Biochemist: The target is deoxyuridine 5'-triphosphate nucleotidohydrolase, with this sequence: MENISVPITLLNNYTGETPPFYATEESAGIDLIAAINTDIILKPFERCLVSNGFKMALPKGFEAQIRPRSGLALNYGITVLNSPGTVDSDYRGEIKTLLINLGQEEFTISPGMRISQMVISSVVKTQLNIVTNLQTTTRGEGGFGSTGVK

The starting minibinder is: GRSPVGEKILSWFEKAEKLNPEDKRAIARAIMALLEYDPEVFESLTEEDREEIREKYDEIMEEYYNR

Structural biologist: Every structure and outcome here is a computed prediction about the interface, not a measurement.

Biochemist: The first round puts A30D/E51Y into the binder. Ala30 rests on the target's Leu81, while Glu51 has no stable contact. What happens?

Structural biologist: Predicted binding is greatly reduced, and the binder can no longer be placed with confidence. Burying a charge against leucine is a plausible cause, though the two mutations aren't separated.

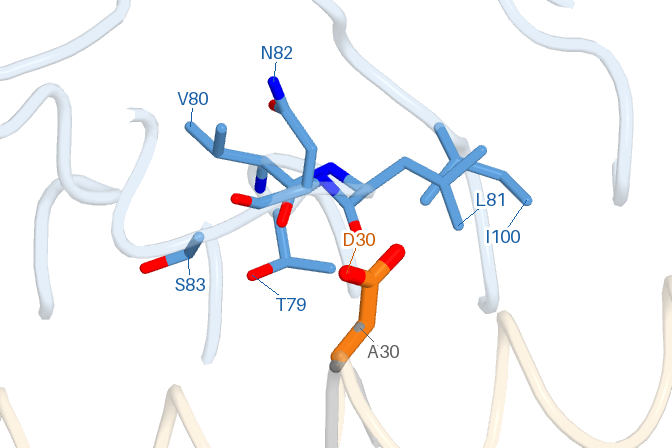
A30D overlaid on the earlier pose near target Leu81 and Ile100, with the old side chain gray, the new one orange and target residues blue. Throughout, dashed lines are the polar contacts of just the one model drawn; some don't hold up in repeat predictions, and the text doesn't count them.

Biochemist: What about W12M/D38E? Trp12 lies against the target's Gly77 and Leu102, hydrogen-bonding to the latter's backbone, and Asp38 hydrogen-bonds to target Ser70.

Structural biologist: That reduces predicted binding. The pose shifts, Met12 meets target Ala73 instead, and Glu38 touches Ser70 without the hydrogen bond. Losing the broad indole ring or either bond could be responsible.

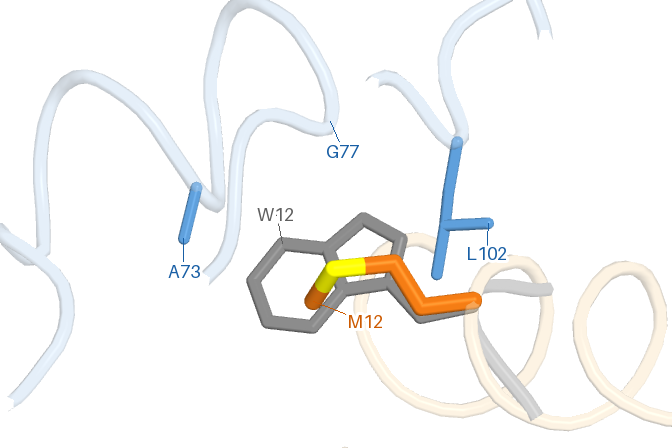
W12M near target Ala73, Gly77 and Leu102, with the old binder overlaid on the new pose.

Biochemist: Lys8, in the binder's first helix, hydrogen-bonds to the backbone of target Leu74. What does K8P do?

Structural biologist: Predicted binding is essentially unchanged. Pro8 makes no lasting contact, and the binder's Val5 and Glu40 come off Leu74, suggesting some tolerance here. The starting design stays.

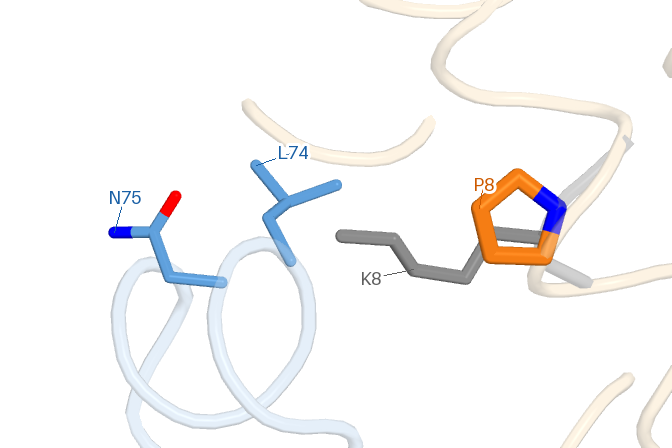
K8P beside target Leu74 and Asn75.

Biochemist: And K8M/A26E? That replaces the same lysine, plus a second-helix alanine that grazes target Leu81.

Structural biologist: Predicted binding is improved, making this the best design so far. Met8 packs against target Leu74, while Glu26 contacts Leu81 and forms a salt bridge with target Arg47. Both the hydrophobic pairing and the charge pairing look favorable, but I can't divide the credit.

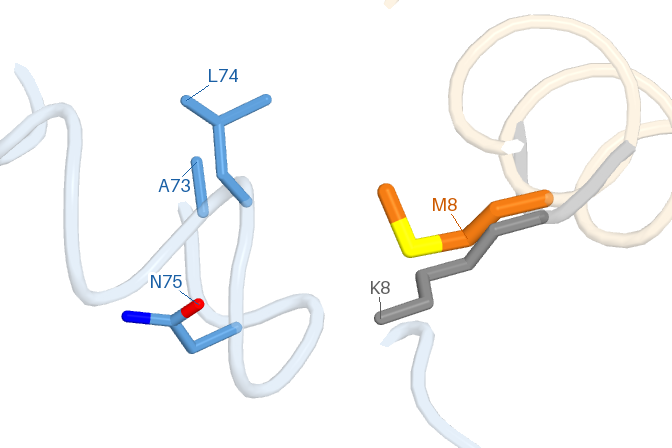
K8M beside target Ala73, Leu74 and Asn75.

Biochemist: With those carried forward, the next round is E40R/S44A. Glu40 sits against the target's Ser70 and Leu74, and Ser44 just brushes Leu74.

Structural biologist: The pair reduces predicted binding. Arg40 keeps only Ser70, and Ala44 has no consistent partner. The charge reversal may matter, but the contacts don't establish a cause.

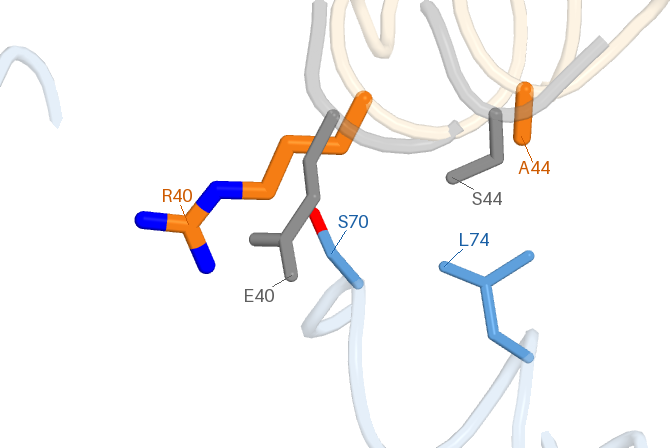
E40R/S44A near target Ser70 and Leu74.

Biochemist: How does D23A/Y57F fare? Asp23 forms a salt bridge with target Arg47, and Tyr57 makes no regular contact.

Structural biologist: Predicted binding is reduced. Neither new residue engages the target. Alanine removes a polar group near Arg47, but the mutation at 57 could also affect the binder's own fold.

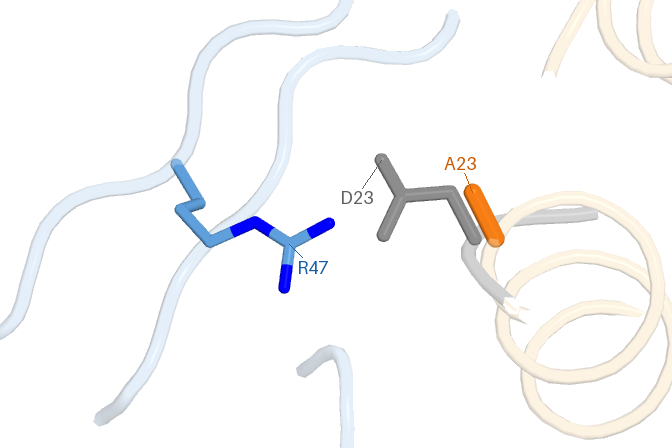
D23A near target Arg47.

Biochemist: Then Y65N, in the binder's fourth helix, where the tyrosine has no settled contact with the target?

Structural biologist: It leaves predicted binding about the same and isn't kept. Asn65 is equally uninvolved, although binder Leu34 picks up target Thr79.

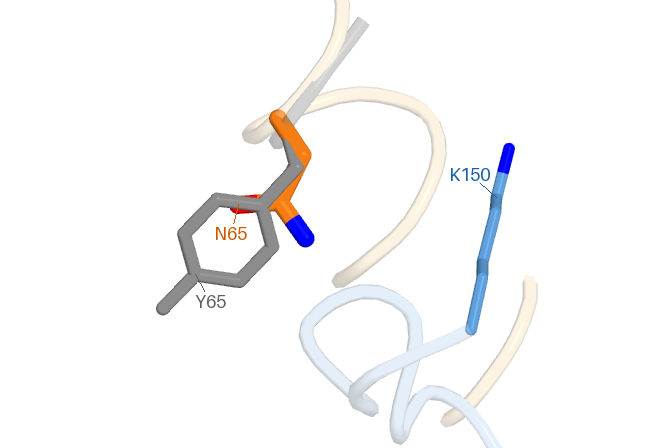
Y65N shown with target Lys150.

Biochemist: D23S/I31A changes that bridging aspartate again, along with an isoleucine that lightly touches target Leu102.

Structural biologist: Here predicted binding is reduced. Ser23 hardly reaches Arg47, Ala31 has no firm contact, and binder Ile27 loses target Ile100. Looser hydrophobic packing could matter as much as the change at 23.

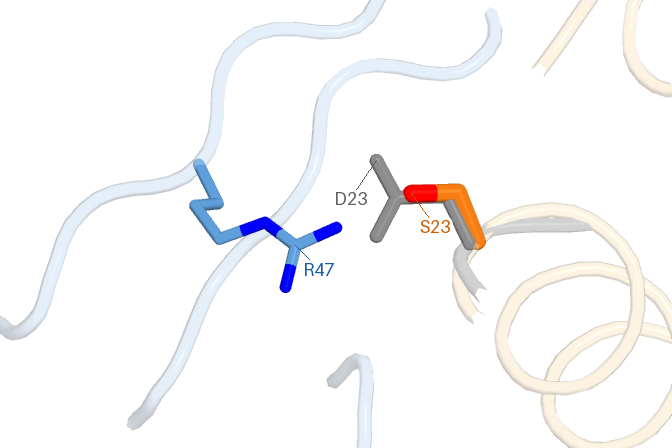
D23S near target Arg47.

Biochemist: What of D23Q/D38A, replacing the aspartates that pair with the target's Arg47 and Ser70?

Structural biologist: Predicted binding is roughly unchanged, so neither is adopted. Gln23 lets go of Arg47, and Ala38 touches Ser70 without a hydrogen bond. Packing rearranges too: binder Ala16 gains target Phe45, for example, while binder Ile27 loses it. Apparently neither polar link is indispensable.

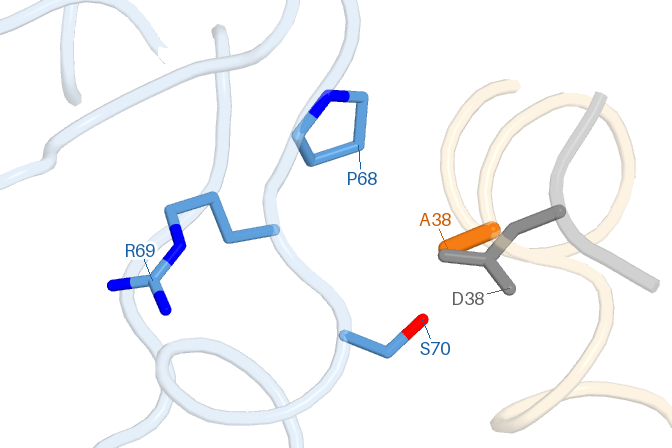
D38A beside target Pro68, Arg69 and Ser70.

Biochemist: And R54T, at a fourth-helix position with no persistent target contact?

Structural biologist: There is no real change in predicted binding. Thr54 finds no partner either, which probably explains it, and Arg54 stays.

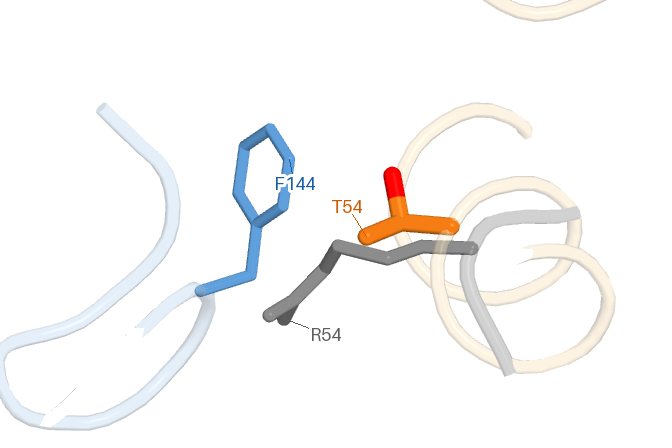
R54T shown with target Phe144.

Biochemist: A30R comes alone, at the alanine resting on target Leu81. What follows?

Structural biologist: A large reduction in predicted binding, with no reliable placement of the binder. Since the aspartate variant behaves similarly, I infer that this spot has little room for a larger, charged side chain of either sign.

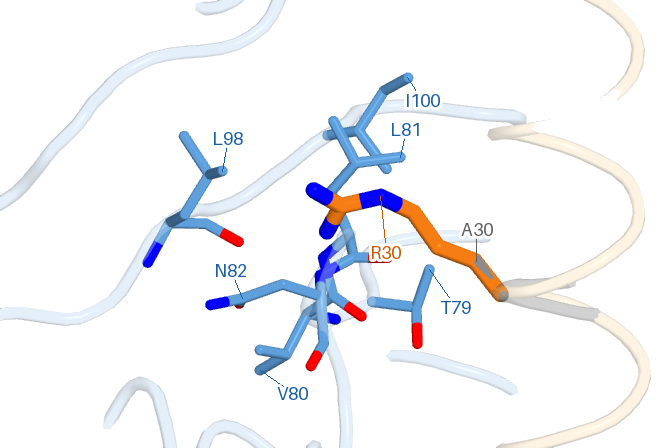
A30R overlaid on the earlier pose near target Thr79, Leu81, Leu98 and Ile100.

Biochemist: D23E keeps the charge that pairs with target Arg47 but lengthens the side chain. Does that matter?

Structural biologist: Predicted binding is about unchanged, and Asp23 remains. Glu23 only skims Arg47, while binder Ala16 gains target Phe45. This again suggests that the salt bridge from 23 is optional.

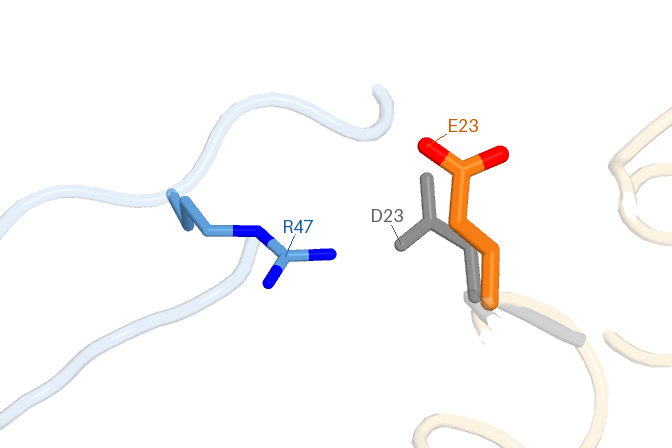
D23E near target Arg47.

Biochemist: Next is A16W/Y65E. In the best design so far, Ala16 only grazes target Phe45, and Tyr65 has no stable partner.

Structural biologist: Predicted binding is sharply reduced. Trp16 does pack against Phe45, and Glu65 remains unengaged, so the contacts don't explain it. Crowding by tryptophan is possible, but that mutation isn't isolated.

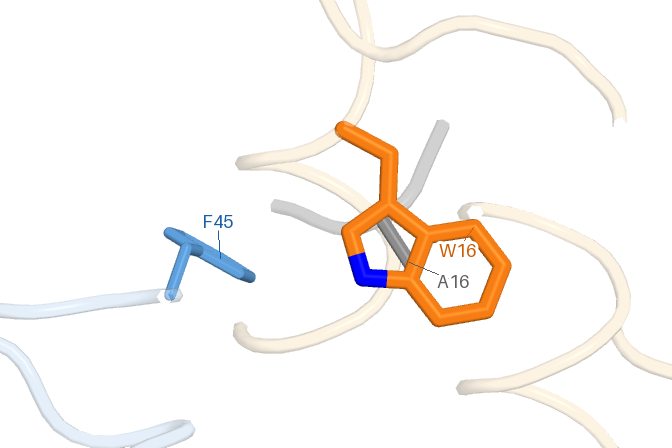
A16W beside target Phe45.

Biochemist: What does A33G do, given that Ala33 lies against target Ser83?

Structural biologist: It reduces predicted binding. Gly33 loses that contact, and glycine also tends to destabilize helices, so the methyl group may serve both packing and shape.

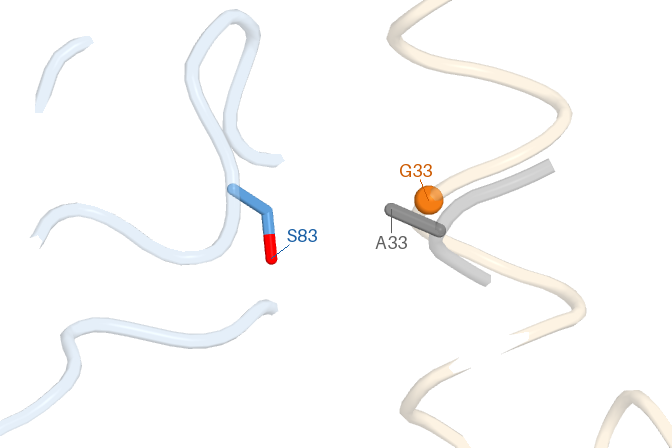
A33G beside target Ser83.

Biochemist: Now E26K/L34I. Glu26 bridges to the target's Arg47 and touches its Leu81, while Leu34 sits on its Pro68 and Ala73.

Structural biologist: Predicted binding is greatly reduced. Lys26 puts a positive charge beside Arg47, which probably repels it. Ile34 trades Pro68 for target Thr79, and binder Asp38 leaves target Ser70 for the backbone of neighboring Gly71. Repulsion and repacking may both contribute.

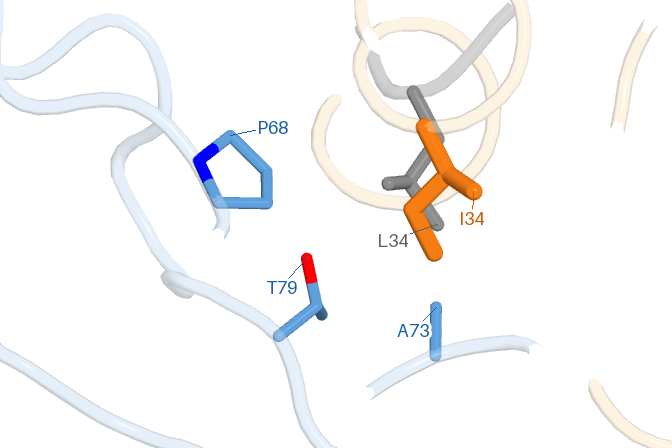
L34I among target Pro68, Ala73 and Thr79.

Biochemist: Binder Lys15 lies along the target's Phe45 and Gln104. How does K15F do?

Structural biologist: Predicted binding is reduced. Phe15 keeps both neighbors, and binder Leu34 adds target Thr79, so no lost contact accounts for it. The site may prefer a flexible side chain with a polar, positive tip.

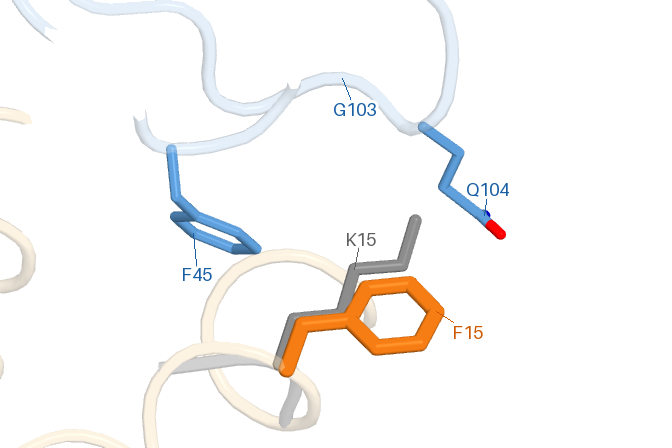
K15F near target Phe45, Gly103 and Gln104.

Biochemist: And K15F/E40T, replacing that lysine together with the glutamate against target Ser70 and Leu74?

Structural biologist: The reduction in predicted binding is large. Phe15 now touches only target Phe45, and Thr40 only Ser70. Since K15F alone costs less, threonine seems to add harm in this background, perhaps because its branched side chain suits a helix poorly.

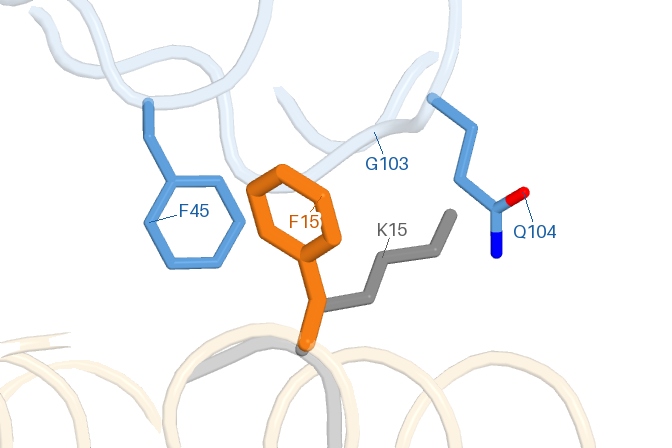
K15F in the double mutant, near target Phe45, Gly103 and Gln104.

Biochemist: What about K15R, at the same lysine beside target Phe45 and Gln104?

Structural biologist: This improves predicted binding and becomes the best design so far. Arg15 retains both contacts and adds hydrogen bonds to the backbone of target Leu102 and Gly103, while binder Ala16 settles against Phe45. Its guanidinium group likely reaches backbone carbonyls that lysine misses and phenylalanine cannot hydrogen-bond to.

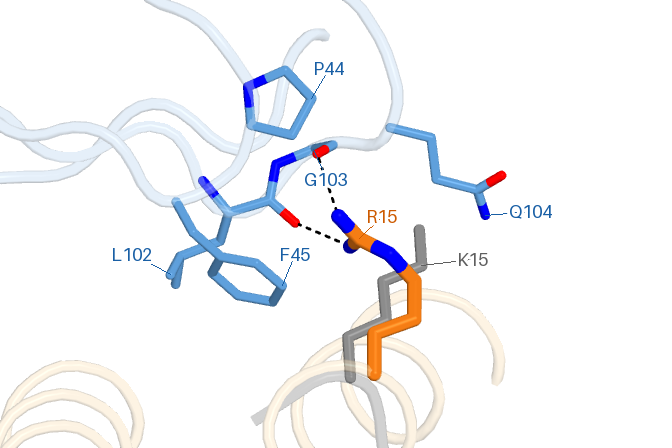
K15R among target Pro44, Phe45, Leu102, Gly103 and Gln104.

Biochemist: On that background, E40Q neutralizes the glutamate touching target Ser70 and Leu74. What changes?

Structural biologist: Predicted binding is effectively unchanged, so Glu40 stays. Gln40 contacts only Ser70, as arginine and threonine do there. Losing the Leu74 contact or the negative charge therefore seems insufficient to explain those earlier reductions.

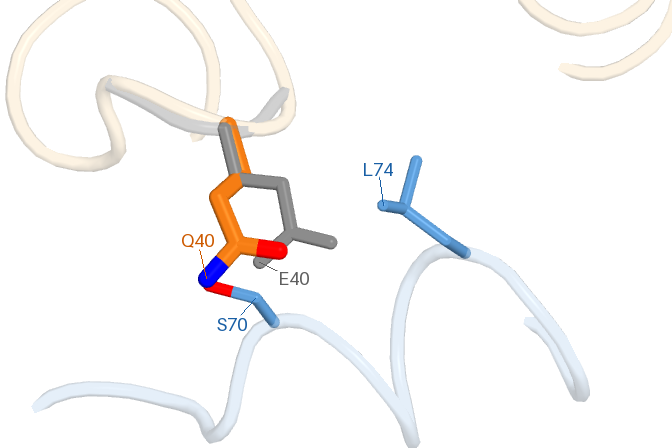
E40Q near target Ser70 and Leu74.

Biochemist: Which design comes out best overall?

Structural biologist: The one carrying K8M/K15R/A26E, with a confidently modelled interface and predicted binding greatly improved over the start: GRSPVGEMILSWFERAEKLNPEDKREIARAIMALLEYDPEVFESLTEEDREEIREKYDEIMEEYYNR

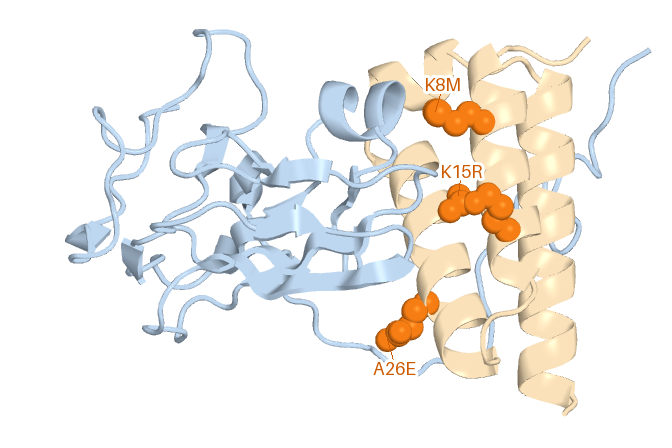
The whole final complex, with the target pale blue, the binder pale orange and the K8M/K15R/A26E side chains as orange spheres.

Biochemist: So what does this target want from a binder?

Structural biologist: The predictions favor close hydrophobic packing from the binder's first two helices, supported by well-placed polar groups. On the first helix, Met8 meets target Leu74, though that position tolerates change, and Trp12 covers target Gly77 and Leu102. Arg15 is the clearest single gain, combining packing on target Phe45 with backbone hydrogen bonds.

On the second helix, Ile27 fits the target's Phe45, Ile100 and Leu102, Leu34 its Pro68 and Ala73, and Tyr37 its Arg67 and Pro84, although 27 and 37 are never varied. Alanine suits binder positions 30 and 33. An acidic residue at 26 appears to complement target Arg47, while binder positions 23 and 40 can accept some similar polar replacements.

The predictions argue against a larger, charged residue at 30, glycine at 33 and phenylalanine at 15. With less certainty, because they come from paired mutations, they also disfavor methionine at 12, tryptophan at 16, lysine at 26, isoleucine at 34, and arginine or threonine at 40. The single mutations in the fourth helix offer no predicted gain.